Student: What is the target, and where does the binder sit on it?

Tutor: It is a KTSC domain-containing protein from Thermoactinomycetaceae, possibly just one domain of it. The site spans helices, strands and loops, with both acidic and nonpolar side chains. All the structures and binding outcomes we discuss come from computation, not from measurement.

Student: Here is the target sequence: MHIRFQTPHQYVFIHENVKHLLLVWNKEAARQLYVVEEKEDGLELRYPGETYTEVVLDQVEPVFFRQLQTEDGMESVVLGATFPYRDRLIGMYYNRENPAGYPYFFEIEDGDLKDIPDEEYEEVARTFLTEYPEYVEEVHEG

And here is the starting binder, a nanobody: QVQLVESGGGLVQVGGSLRLSCVVSGSSFDIAVIGWYRQAPGKRREMVADISFSGNTKYAGSVKGRFTISRDNAKKTSYLQMNNVKPEDTGVYYCRLRGKYGYWGQGTQVTVSS

I number each chain sequentially, without an antibody scheme. Each candidate carries substitutions in the binder and is compared with the parent, the best design so far. Where does Ile31 to Val, in CDR1, stand relative to the parent?

Tutor: Behind it, by prediction. Ile31 rests against the target's Tyr102, Ala125 and Leu129, and with Val the complex cannot be placed reliably. Being one carbon shorter, Val may underfill this hydrophobic patch.

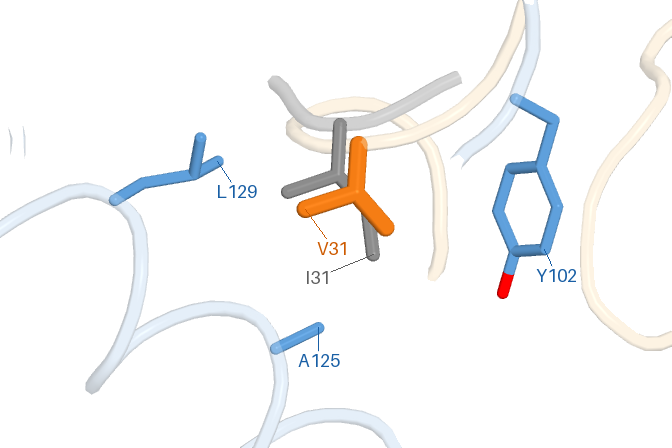
Ile31 to Val beside the target's Tyr102, Ala125 and Leu129, with the old side chain gray, the new one orange and target residues blue. In every panel, a dashed line is a polar contact in that particular model; the text follows the consensus of the predictions, so the two can differ.

Student: Would swapping the parent for Arg98 to Lys, in CDR3, improve our hit?

Tutor: Yes, it is a predicted improvement and becomes the parent. Arg forms a salt bridge with the target's Asp72, whereas Lys hydrogen-bonds to the target's Tyr104. The backbone of binder Lys100 also gains a hydrogen bond to target Tyr102, though binder Ser52 loosens from target Ala100. The slimmer Lys may let the loop settle better.

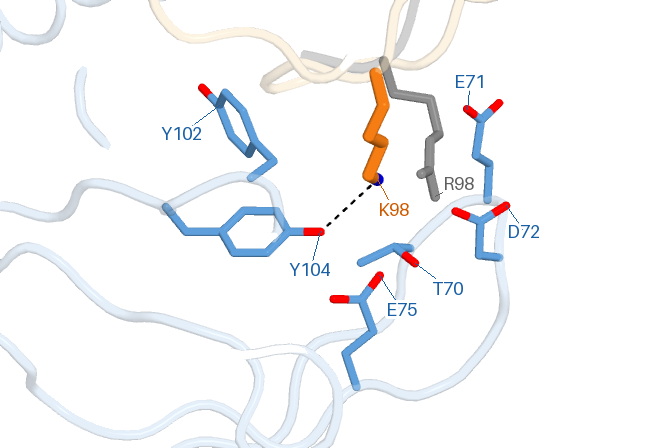
Arg98 to Lys, with the target's Asp72, Glu75, Tyr102 and Tyr104.

Student: How do Val33 to Thr in CDR1 and Tyr101 to Asn in CDR3 affect the bound state?

Tutor: It is predicted to be greatly destabilised. In the parent, Val33 lies against the target's Gly101 and Tyr102, while Tyr101 touches and hydrogen-bonds to the target's Asp118. The candidate has no trustworthy pose. Thr adds polarity and Asn removes a ring, and either could be responsible.

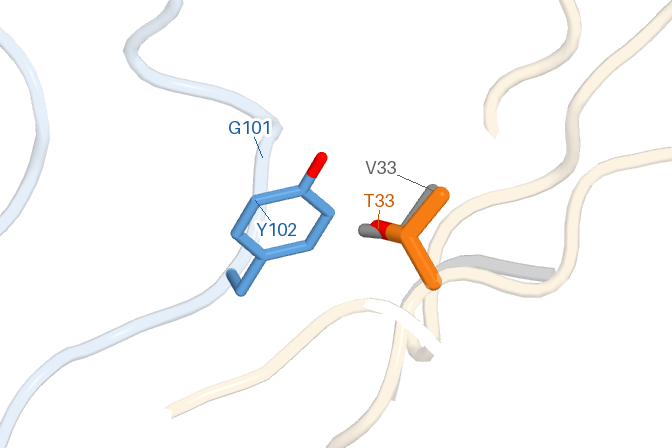
Val33 to Thr, with the target's Gly101 and Tyr102.

Student: Does Ser28 to Arg in CDR1, with Tyr101 to Gly, help or hurt?

Tutor: It hurts badly in the prediction. Ser28 only grazes the target's Glu122. Arg could in principle pair with that acid, but no dependable pose emerges. Gly removes the side chain that holds target Asp118, a plausible cause, though the two effects cannot be separated.

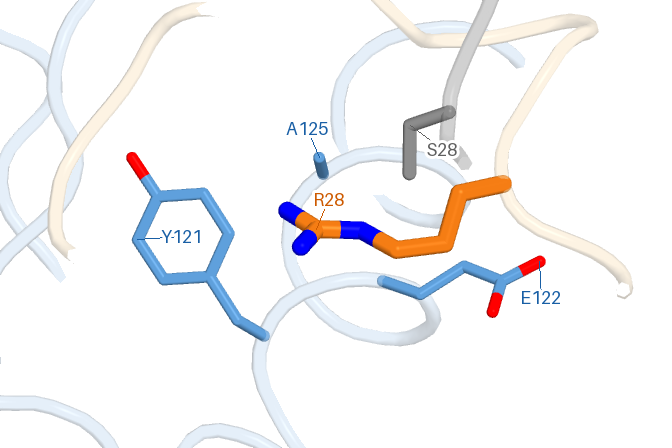
Ser28 to Arg, with the target's Tyr121, Glu122 and Ala125.

Student: Would Val33 to Ala, with Ser54 to Phe in CDR2, count as affinity-maturing?

Tutor: No, predicted affinity erodes sharply, and the binding geometry becomes uncertain. Ala offers less surface to the target's Gly101 and Tyr102, while Phe adds bulk where Ser just brushes the target's Val136. Either might spoil the fit.

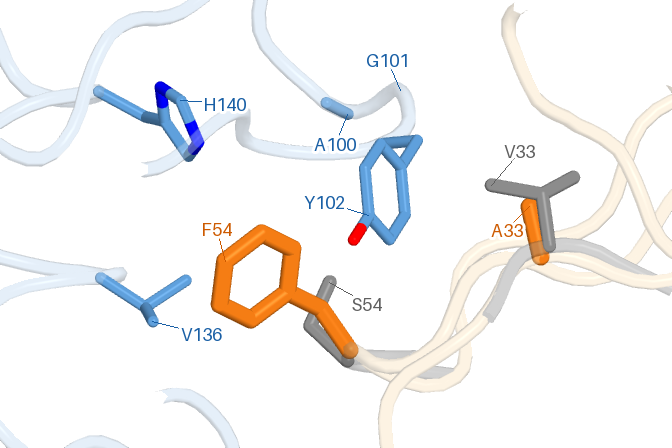
Ser54 to Phe and Val33 to Ala, laid onto the parent's pose, with the target's Gly101, Tyr102, Val136 and His140.

Student: How does Val33 to Tyr alone affect the thermodynamic favourability of binding?

Tutor: Computed favourability goes down. Tyr keeps Val's contacts with the target's Gly101 and Tyr102, reaches Pro103, and hydrogen-bonds to the Gly101 backbone. But the pose shifts: binder Ile31 leaves target Tyr102 and Pro103, and binder Lys100 loses its backbone bond to that Tyr102. The ring seems too large, gaining contacts at its neighbours' expense.

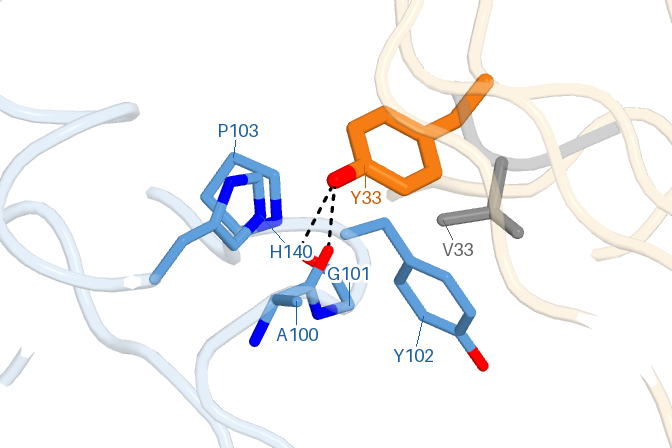
Val33 to Tyr, with the target's Gly101, Tyr102 and Pro103.

Student: Where does Tyr101 to Trp stand against the parent?

Tutor: Far behind in predicted binding, with no credible pose. Trp is aromatic too, but it is larger and lacks Tyr's hydroxyl, a good hydrogen-bond donor for the target's Asp118. Since Asn and Gly also appear in poor candidates, Tyr's combination of shape and hydroxyl probably matters.

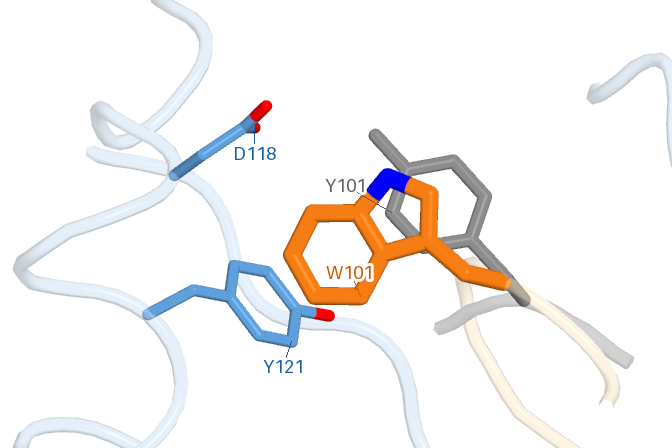
Tyr101 to Trp, with the target's Asp118 and Tyr121.

Student: Would Ser52 to Val in CDR2, with Lys98 to Leu, improve our hit?

Tutor: No, it is a large predicted setback, and the pose is unresolved. Ser52 has only a glancing contact with the target's Ala100. Leu cannot make Lys98's hydrogen bond to the target's Tyr104, and it removes a positive charge near several acids. That may explain the result, but Val could contribute.

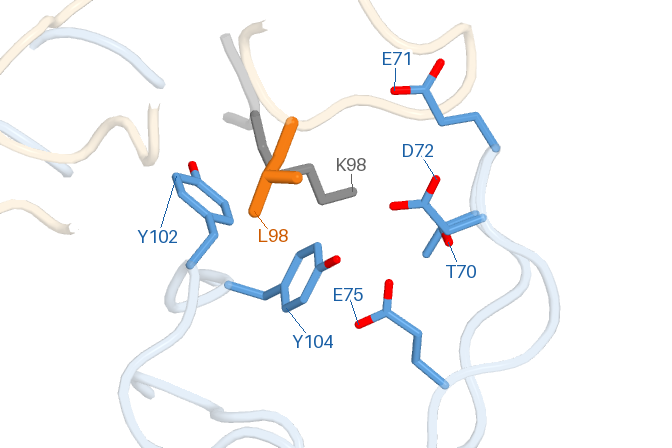
Lys98 to Leu, laid onto the parent's pose, with the target's Asp72, Glu75 and Tyr104.

Student: What does Asn56 to Ser, in CDR2, do to the bound state?

Tutor: The modelled stability is about the same, so the parent stays. Both side chains merely skim the target's Ala100, and binder Ser52 regains its contact there without evident benefit. Position 56 appears peripheral.

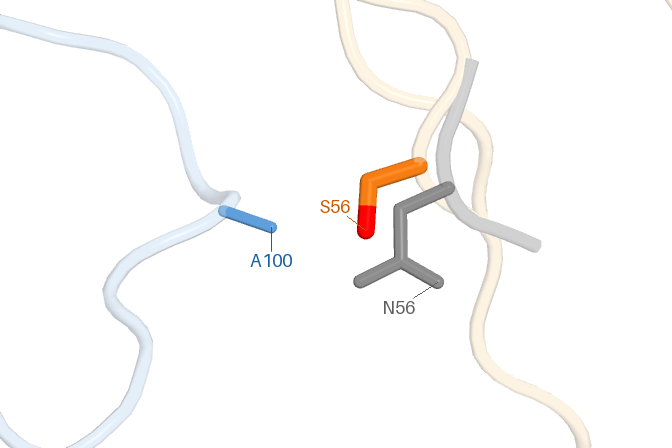
Asn56 to Ser, with the target's Ala100.

Student: Does Asp30 to Trp with Ile31 to Leu, both in CDR1, help or hurt?

Tutor: It is predicted to hurt greatly. In this parent, Asp30 hardly meets the target's Leu129, while Ile31 nestles among the target's Tyr102, Pro103, Phe105, Ala125 and Leu129. The candidate cannot be positioned with confidence. Leu's different branching may fit poorly, consistent with Val's result, but the bulky Trp is also a suspect.

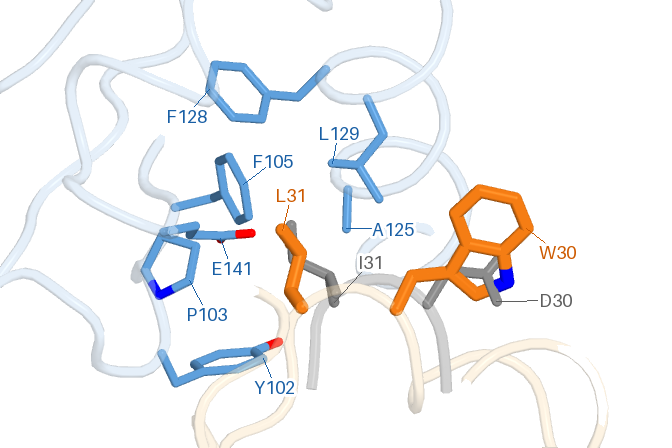
Ile31 to Leu and Asp30 to Trp, with the target's Tyr102, Pro103, Phe105, Ala125 and Leu129.

Student: Are Gly99 to Ser and Lys100 to Arg, together in CDR3, affinity-maturing?

Tutor: Yes, predicted affinity rises, and both carry into the new parent. Ser rests on the target's Tyr102, which Gly scarcely reaches. Arg keeps Lys's salt bridge to target Asp118, hydrogen bond to the Ile116 backbone and contact with Tyr121, although the backbone bond to Tyr102 goes. Ser's added contact or Arg's broader charged group could explain the gain.

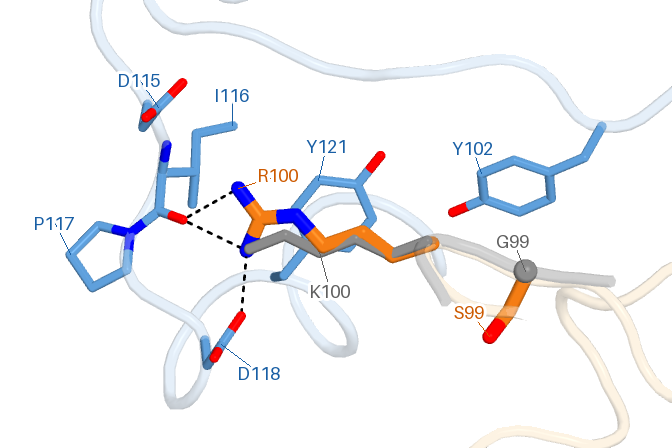
Lys100 to Arg and Gly99 to Ser, with the target's Tyr102, Ile116, Asp118 and Tyr121.

Student: How is favourability affected by Ser27 to Asp in CDR1, with Arg100 to Ile?

Tutor: It drops steeply in the computation, leaving no reliable pose. Ser27 hydrogen-bonds to the target's Glu122, which Asp might repel. Ile can reproduce neither Arg's salt bridge to target Asp118 nor its bond to the Ile116 backbone. Both substitutions look ill suited to an acidic surface.

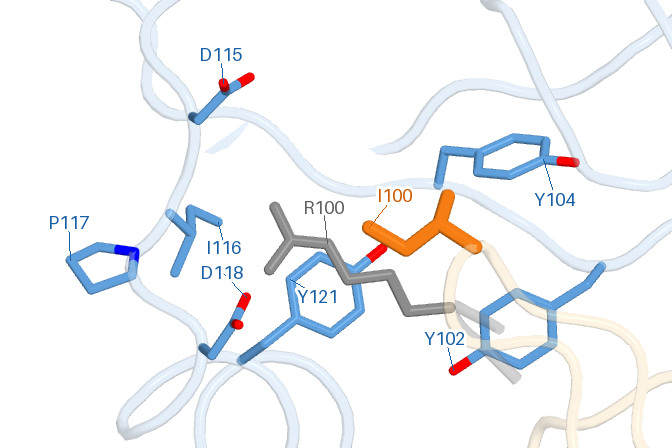
Arg100 to Ile, with the target's Ile116, Asp118 and Tyr121.

Student: Where does Arg96 to Lys in CDR3, with Arg100 to Ser, stand?

Tutor: Far behind the parent by prediction, with its placement in doubt. Arg96 forms salt bridges with the target's Glu71 and Asp72, and Lys keeps the charge but has less reach. Ser at 100 lacks both the charge and the length that engage target Asp118 and Tyr121. The blame cannot be assigned to either alone.

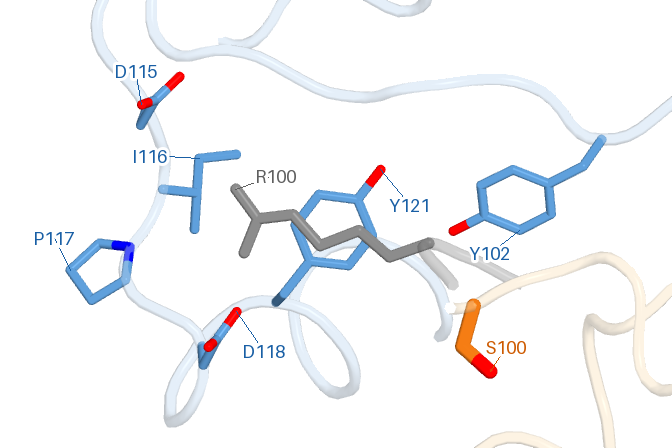
Arg100 to Ser, laid onto the parent's pose, with the target's Ile116, Asp118 and Tyr121.

Student: Would Ser99 to Tyr improve our hit?

Tutor: No, it is a predicted setback. Like Ser, Tyr lies against the target's Tyr102, and its backbone adds a hydrogen bond to that residue. Binder Lys98 also gains a salt bridge to target Asp72. These contacts do not explain the decline.

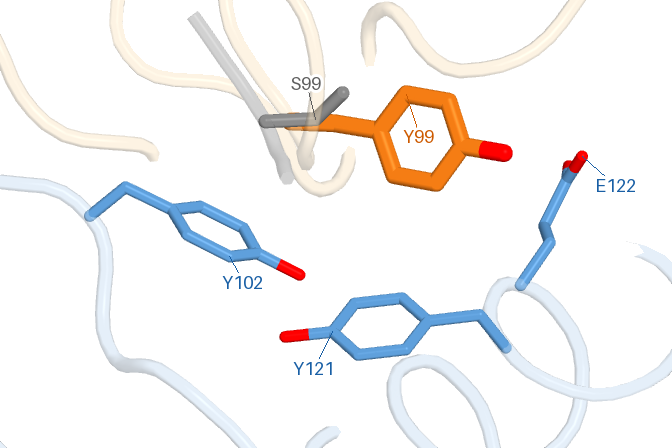
Ser99 to Tyr, with the target's Tyr102, Tyr121 and Glu122.

Student: How do Val33 to Leu and, in CDR3, Gly102 to Ala affect the bound state?

Tutor: It is predicted to be stabilised, so both are kept. Leu retains Val's contacts with the target's Gly101 and Tyr102. Ala keeps Gly's backbone hydrogen bond to target Glu71 and adds contact with that residue. Binder Ser99 leaves target Tyr102, but CDR2 draws closer: Ser52 bonds to the target's Ala100 backbone and touches its Gly101, and Phe53 bonds backbone to backbone with that Gly101. The snugger fit may explain the gain, though neither substitution is isolated.

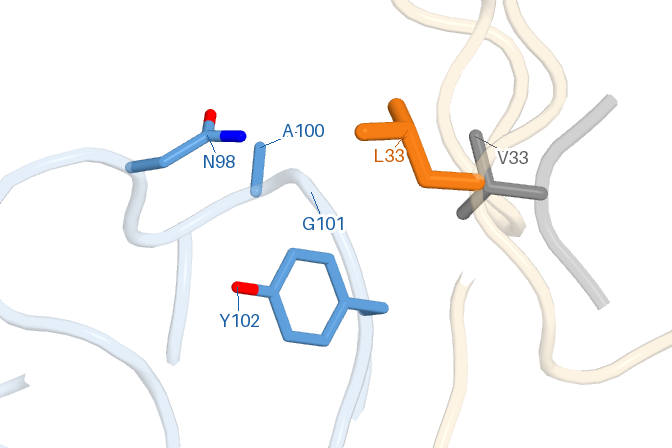
Val33 to Leu, with the target's Ala100, Gly101 and Tyr102.

Student: Which design is best overall?

Tutor: That candidate, which combines Val33 to Leu, Arg98 to Lys, Gly99 to Ser, Lys100 to Arg and Gly102 to Ala. It is predicted to bind far better than the start, with moderate confidence in the modelled interface.

Its sequence is: QVQLVESGGGLVQVGGSLRLSCVVSGSSFDIALIGWYRQAPGKRREMVADISFSGNTKYAGSVKGRFTISRDNAKKTSYLQMNNVKPEDTGVYYCRLKSRYAYWGQGTQVTVSS

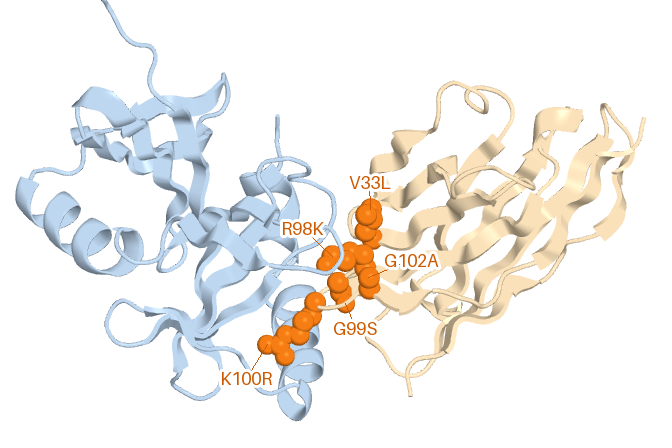
The final complex, with the target pale blue, the binder pale orange and side chains that differ from the start as orange spheres.

Student: So what does this target want from a binder?

Tutor: The predictions favor a closely fitted nonpolar centre. Binder Ile31 and Phe53 cover the patch around target Pro103 and Leu129, while a medium aliphatic side chain at 33, such as Leu, meets target Gly101 and Tyr102.

Around that centre, they favor positive charges and hydrogen-bond donors. Binder Arg96 pairs with target Asp72, Lys98 with Glu75 and Tyr104, and Arg100 and Tyr101 with Asp118. Binder Ser27 and Ser28 bond to target Glu122, and Ser52 to the Ala100 backbone. Small residues suit binder positions 99 and 102, and 56 accepts Asn or Ser.

They disfavor shortening the binder's Ile31, replacing its Tyr101, or putting Tyr at 33 or 99. Removing the positive charge at 98 or 100 also looks risky, though that evidence comes only from paired substitutions.